One methionine stands out on this surface of the Rut operon repressor from Alphaproteobacteria. It sits on a target helix near several charged side chains, and the starting minibinder, 87 residues long, closes on it with its first and third helices. The structures here are models, and every gain, loss or tie is a computed estimate rather than a measurement.

Target sequence (possibly one domain of the protein): MPKIIDHDAHSQDLARRAAAYFSQHGYGGTSMRKIAQHLGLSKSALYHYFPTKEALFLACTRQVMPGMDALPQDVTGSETDRLQALKEMMGQDFAAEMALIFDYLRGKSQAEIAQDEAMQLALSAYRGAVAAIVGETRSEQVLAQIMGELMLAYLSGGKAIDRT

Starting binder: EFFMERMLLRNKKRVSKRIKKLNKKGLSPEELELIERFKKASEAFDEFLENAEENGMDSEEYDKLFSELLEVTIDMIVMLKKLERRQ

Backbone model:
Amino acid sequence: MPKIIDHDAHSQDLARRAAAYFSQHGYGGTSMRKIAQHLGLSKSALYHYFPTKEALFLACTRQVMPGMDALPQDVTGSETDRLQALKEMMGQDFAAEMALIFDYLRGKSQAEIAQDEAMQLALSAYRGAVAAIVGETRSEQVLAQIMGELMLAYLSGGKAIDRT
Amino acid sequence: EFFMERMLLRNKKRVSKRIKKLNKKGLSPEELELIERFKKASEAFDEFLENAEENGMDSEEYDKLFSELLEVTIDMIVMLKKLERRQ
Repeated sequence: MPKIIDHDAHSQDLARRAAAYFSQHGYGGTSMRKIAQHLGLSKSALYHYFPTKEALFLACTRQVMPGMDALPQDVTGSETDRLQALKEMMGQDFAAEMALIFDYLRGKSQAEIAQDEAMQLALSAYRGAVAAIVGETRSEQVLAQIMGELMLAYLSGGKAIDRT
Repeated sequence: EFFMERMLLRNKKRVSKRIKKLNKKGLSPEELELIERFKKASEAFDEFLENAEENGMDSEEYDKLFSELLEVTIDMIVMLKKLERRQ
């Protein structure tokens, strides 16, 4: 009797196995030819399931890799290290971004600002970034400290404020 | 365009450039895994933005992918600073 192959199950198996290959070799360093070779398929057979490298990669991102636990802090850094990195990322264009925000808000009442969807999204993004490091409970206080430090650095002409 | 998105895209590009110059010989399996997590998250976010331009934005998927990329980008910056200290 001919073997019945579940196309979706086989497609998911291929994506899971390709995800392992991407994990070892990176996305940019691979091609559909190399991936097909790794999977034991012809290039045309792989294209039957995934029309492009991007389609295959998207399917891979939907897979949960077993054993993908939190990495040790000697690799990812402490909370302090991570907060300093975030502050540095935000500080690179801080003055320019605050100028754009203040221009956008110019002429709006406090009631209008409180209901402004763009500002709600912006504040949510800022708080979310901090919450990823310190958790939701502390996120607003820590965000306020970071924003204050960045503002004071800007107002002082870039002088270092020695807090660490 | 959101400030945090521009900040993240700029910094992931900078991290990607540093990874290309990095001598990966002597990195631990955990350090190599962080690099791979960063690459996967970066590519997933780029693909999402490209698809959202054509097909509309799913805000829950955006938030998930943004947060995943932000976390791993921060971790990469910290790791790369530690590697530079090891000379």

That methionine is target M89, contacted by binder M7, N11, I74 and I77. Around it, binder R6, R10, D75 and K81 form salt bridges with target E97, D93, R82 and E88, respectively. Each step mutates the binder and is compared with the current lead, which at first is the starting design.

Step 1 is G26->K, at a loop glycine with no steady contact with the target. The calculation sees essentially no difference. The lysine finds no lasting partner either, which probably explains the tie, and the lead keeps its glycine.

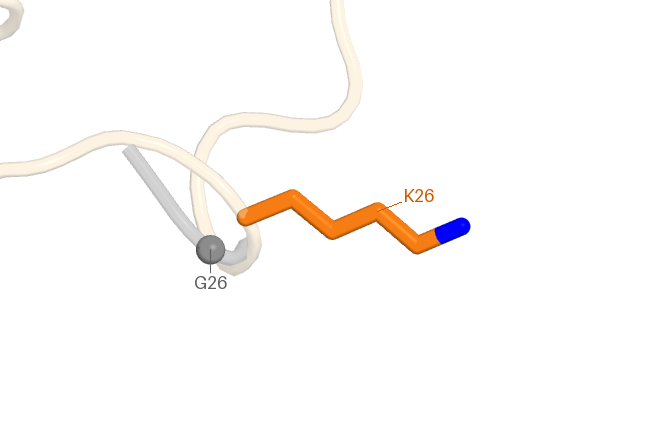
G26->K with the old binder overlaid on the new pose, in the close-up colours of gray for the old residue, orange for the new and blue for the target, which here is too distant to be drawn. These views use one predicted model apiece and draw its polar contacts as dashes; the text goes by what most predictions agree on, which may be fewer bonds.

Step 2 combines M4->L and S59->R. M4, in helix 1, lies against target A125 and Y126, while S59, in helix 3, has no stable partner. The pair is expected to be a much stronger binder and becomes the current lead. L4 keeps both contacts and adds target P66, and R59 hydrogen bonds to the backbone of target R62 and M65. The pose shifts: binder F2 meets target A19, S23 and F57, while binder E30 leaves target L71 and P72. Extra nonpolar burial and the backbone bonds could both contribute, and neither mutation can be credited alone.

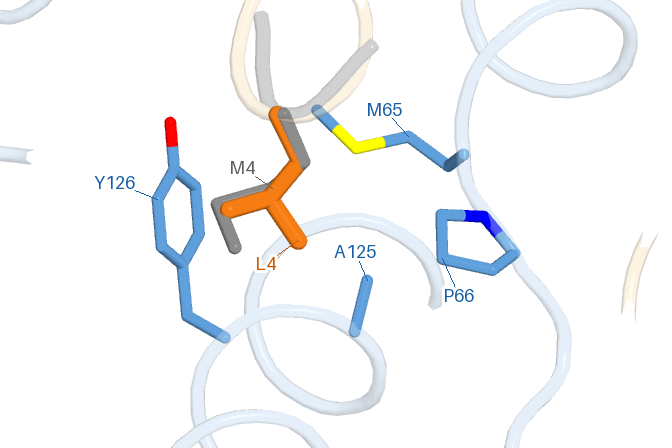
M4->L with target M65, P66, A125 and Y126, the old binder overlaid on the new pose.

Step 3 tries V78->D in helix 3, where the valine rests against target D81 and R82. The predicted effect is negative, so V78 stays. The aspartate ends up close to target D81, and the likely cost is like-charge repulsion on top of the lost valine packing.

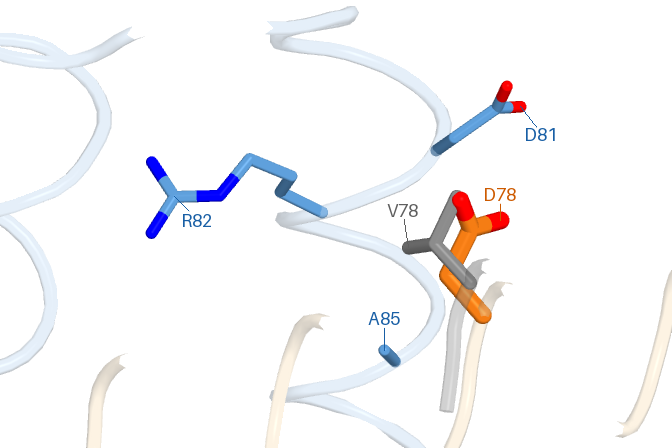
V78->D beside target D81, R82 and A85.

Step 4, D75->Y, replaces the helix 3 aspartate that forms a salt bridge with target R82. It scores far below the lead and is dropped. The tyrosine contacts target M68, T76 and R82, but the binder adopts a different pose. Presumably the ring cannot stand in for the charge pair, and its bulk may not fit the earlier arrangement.

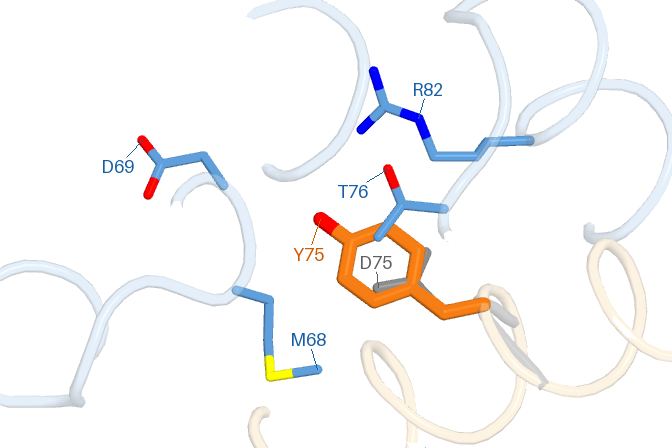
D75->Y with target M68, D69, T76 and R82, the old binder overlaid on the new pose.

Step 5 makes N11->M and V78->W together. N11, in helix 1, touches target M89 and hydrogen bonds to Q92, while V78 sits against target D81 and R82. The calculation strongly disfavors the pair, and neither is kept. The variant cannot be placed reliably on the target, so there are no new contacts to interpret. Tryptophan may be too large for the valine's place, but the loss of asparagine's polar group could matter too.

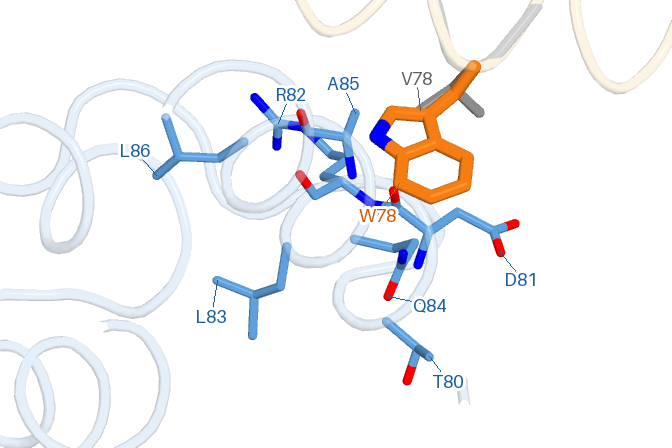
V78->W near target D81, R82 and A85, the variant overlaid on the earlier pose.

Step 6 pairs R10->Y with N11->A in helix 1, replacing the salt bridge partner of target D93 and the asparagine that contacts target M89 and Q92. This is expected to hurt, and the lead is unchanged. Y10 only grazes D93, and A11 retains M89 without the bond to Q92. Binder E1 also comes near the like charge of target D93. Losing both polar links is a plausible cause, though the blame cannot be divided.

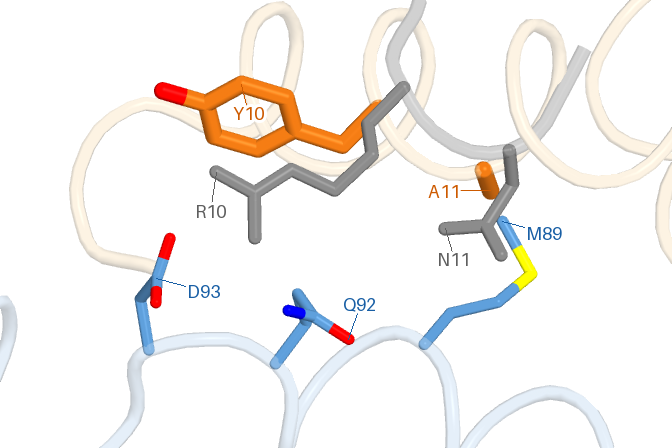
R10->Y and N11->A facing target M89, Q92 and D93.

Step 7 is M7->Y, at a helix 1 methionine nestled against target L86, M89 and M90. The result is expected to be a far weaker binder, so M7 remains. The tyrosine loses L86, reaches target D93, E97 and Y126, and hydrogen bonds to E97. Those additions do not pay off, perhaps because a rigid ring fits this space less well than a flexible chain.

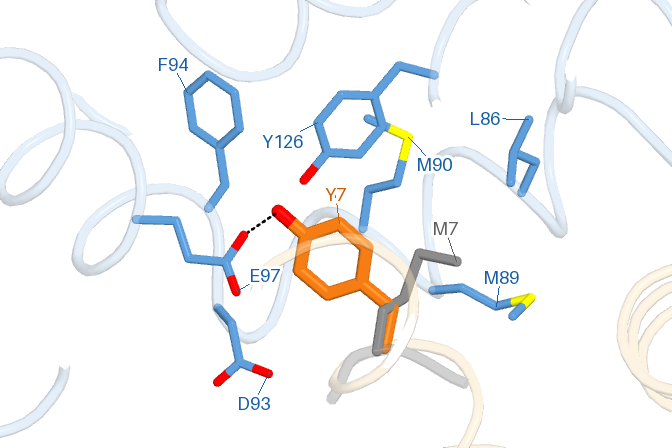
M7->Y among target L86, M89, M90, D93, E97 and Y126.

Step 8 introduces E53->R in helix 2, where the glutamate just brushes target D13. The predicted effect is positive, and this becomes the current lead. The arginine has only marginal contact with target A9 and D13, so direct contacts do not explain the gain. Reversing a negative charge near an aspartate may improve the longer-range electrostatics.

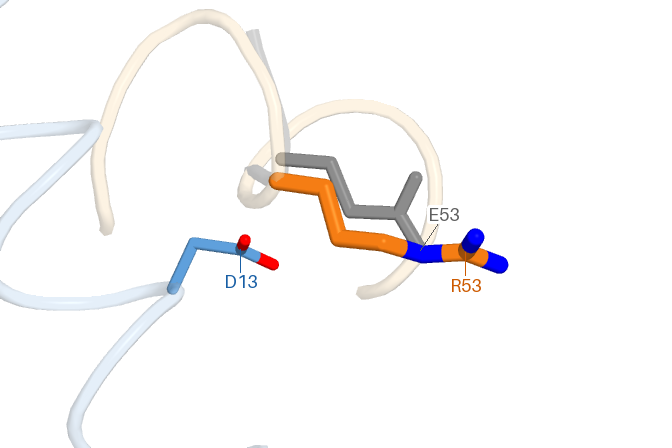
E53->R near target D13.

Step 9 tests D63->N in helix 3. The aspartate lies against target P66 and G67 and hydrogen bonds to the G67 backbone. The variant scores level with the lead and is not adopted. Asparagine preserves all of this, and binder R59 adds a bond to the backbone of target Q63. Shape and hydrogen bonding seem to matter more than charge at position 63.

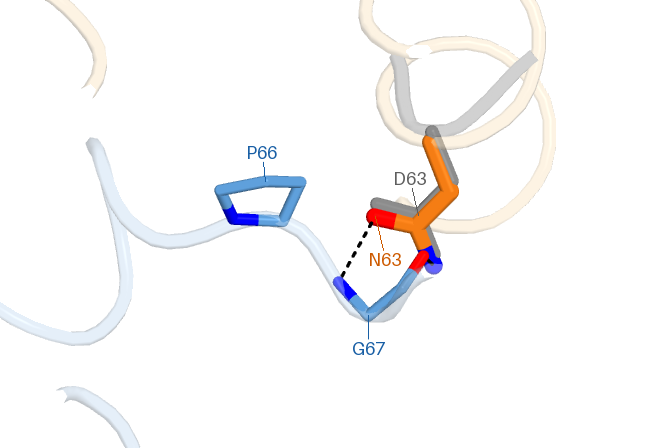
D63->N against target P66 and G67.

Step 10 is R10->N, on its own, at the arginine paired with target D93. The calculation favors it, and it joins the current lead. N10 hydrogen bonds to D93 in place of the salt bridge. Meanwhile binder F3 gains target T61, M119 and A122, although binder R6 loses a salt bridge to D93 and N11 its bond to Q92. A shorter side chain that still engages D93 may let the binder's N-terminus settle into better nonpolar packing.

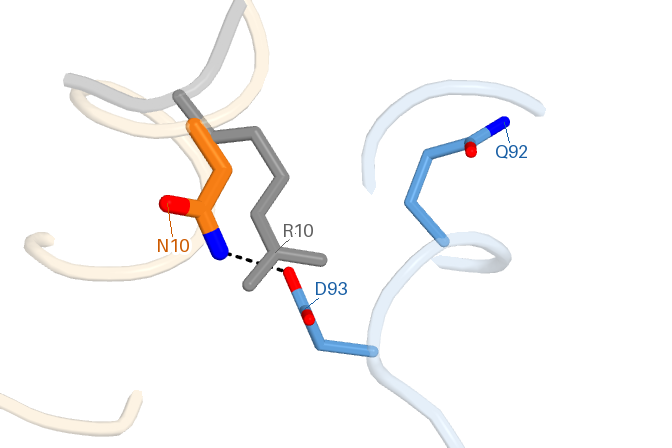
R10->N beside target Q92 and D93.

Step 11 makes E71->D, shortening a helix 3 glutamate that only skims target P72 and R82. The predicted effect is neutral, and E71 stays. D71 does form a salt bridge with R82, but binder D75 already pairs with that arginine in the lead, so another partner may add little.

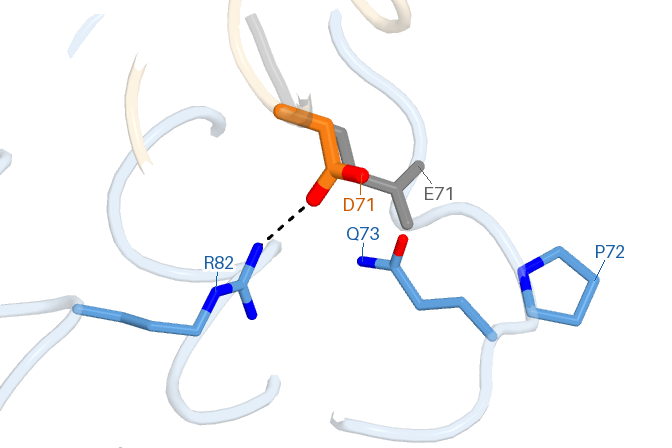
E71->D with target P72, Q73 and R82.

Step 12 combines F2->L and F3->Y in the N-terminal loop. F2 now spreads across target A19, F22, F57, C60, T61, V64 and L100. F3 contacts target F57, T61, M65, L100, I101, M119, A122 and Y126, and its backbone bonds to E97. The pair scores about the same as the lead, which keeps both phenylalanines. L2 makes a smaller patch on A19, S23 and L100, while Y3 retains much of the packing and hydrogen bonds to T61. Both remain sizeable and largely nonpolar, which may be enough.

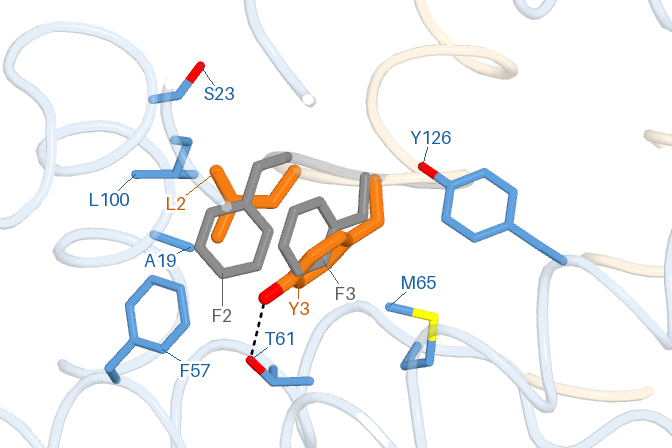
F2->L and F3->Y with target A19, S23, F57, T61, M65, L100 and Y126.

Step 13 tries L4->Y. The leucine touches target M65, P66, A125 and Y126, with a backbone hydrogen bond to Y126. The variant is expected to be a weaker binder and is set aside. Y4 keeps those contacts and adds target A129, but binder F3 loses A122 and Y126. The larger ring apparently gains its contact at its neighbor's expense.

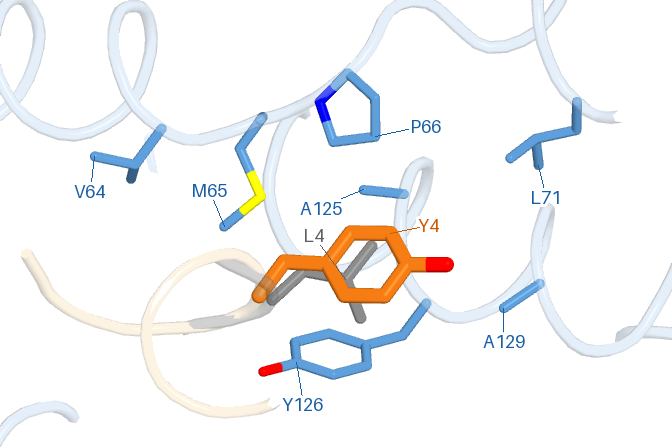
L4->Y near target M65, P66, A125, Y126 and A129.

Step 14, F2->S, replaces the ring lying across the target patch around F22, F57 and L100. The predicted effect is strongly negative, so F2 is retained. Serine makes only a glancing contact with target V64, and binder F3 loses M65, M119 and its backbone bond to E97. A small polar residue probably leaves the patch unfilled and loosens the adjoining anchor.

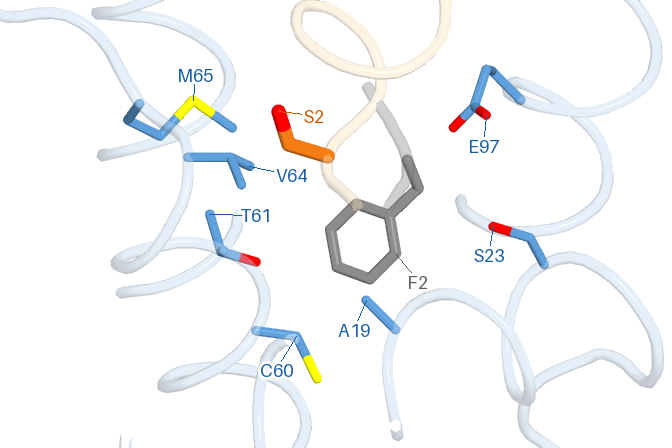
F2->S with target A19, S23, C60, T61, V64, M65 and E97.

Step 15 is M7->R, again at the methionine against target L86, M89 and M90. The calculation has no clear preference, and the lead keeps M7. Arginine still lies along M89 and M90, forms a salt bridge with target E97, and hydrogen bonds to Y126 and the backbone of M89, M90 and Q92. These gains may be offset by losing L86 and part of binder F2's packing. Like methionine and unlike tyrosine, arginine is flexible, which could explain why it is tolerated.

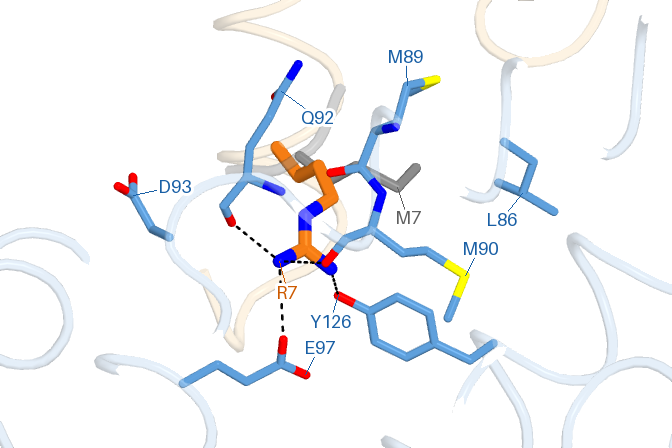
M7->R among target L86, M89, M90, Q92, D93, E97 and Y126.

Step 16 pairs F2->M with E54->K. F2 covers its nonpolar patch, while E54, in helix 2, scarcely reaches target A9. Together they are expected neither to help nor to hurt, and neither is carried forward. M2 holds target A19, F57, C60, T61 and L100, and K54 stays peripheral. This fits position 2 needing nonpolar bulk more than a ring, although the two mutations could mask each other.

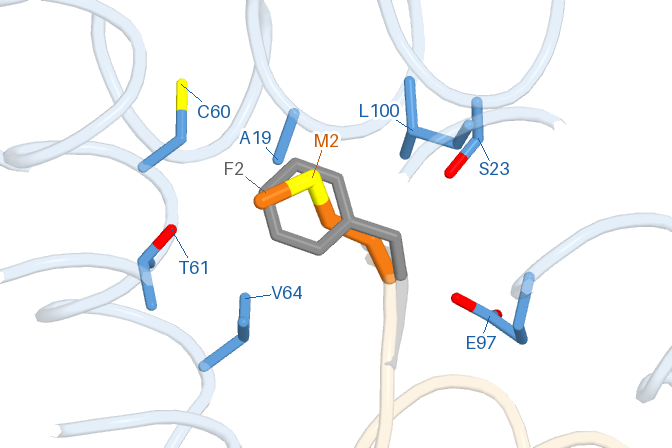
F2->M with target A19, S23, C60, T61, V64, E97 and L100.

Step 17 makes S67->T in helix 3, where the serine touches target L71. It roughly ties with the lead, so S67 stays. Threonine keeps that contact, and binder F66 and L70 pick up target M68. The extra methyl group seems to fit without adding much.

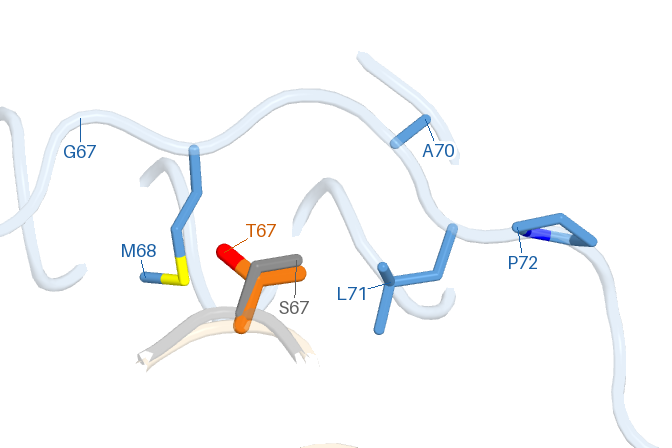
S67->T near target G67, M68 and L71.

Step 18 combines F3->Y and N11->R. F3 sits among target T61, M65, I101, M119, Y126 and their neighbors, while N11 touches target M89 and bonds to its backbone. The pair is expected to hurt badly and is discarded. Y3 retains only T61, M65 and I101, R11 trades the backbone bond for one to target Q92, and binder F2 loses A19, C60 and T61. Since Y3 is tolerated alongside L2, the trouble may lie with R11 or with crowding between Y3 and F2.

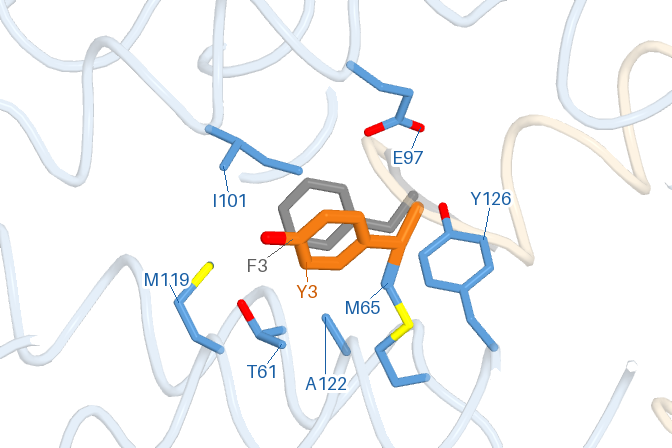
F3->Y with target T61, M65, E97, I101, M119, A122 and Y126.

The best design overall is the lead from step 10, carrying M4->L, R10->N, E53->R and S59->R. It scores far above the start, and its interface is modelled with confidence.

Final binder: EFFLERMLLNNKKRVSKRIKKLNKKGLSPEELELIERFKKASEAFDEFLENARENGMDREEYDKLFSELLEVTIDMIVMLKKLERRQ

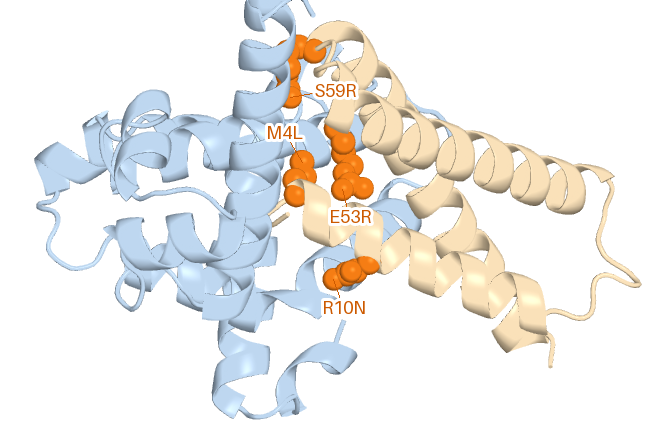
The final complex, with the target pale blue, the binder pale orange and the side chains that differ from the start as orange spheres.

For this target, the predictions favor large nonpolar side chains at binder positions 2 and 3, covering the surface around target F57, T61, L100 and Y126. Leucine suits position 4 beside target P66, and a long flexible chain suits position 7 against M89 and M90. Around that core they favor asparagine at 10 for target D93, arginine at 53 near D13, aspartate at 75 for R82 and a compact valine at 78. Arginine at 59, bonding to the target backbone, and asparagine at 11, beside M89, are worth keeping, though neither is tested in isolation.

The predictions argue against serine at 2, tyrosine at 4, 7 or 75, and a negative charge at 78 next to target D81. An added contact is not enough by itself, so check what each mutation costs the packing that is already there.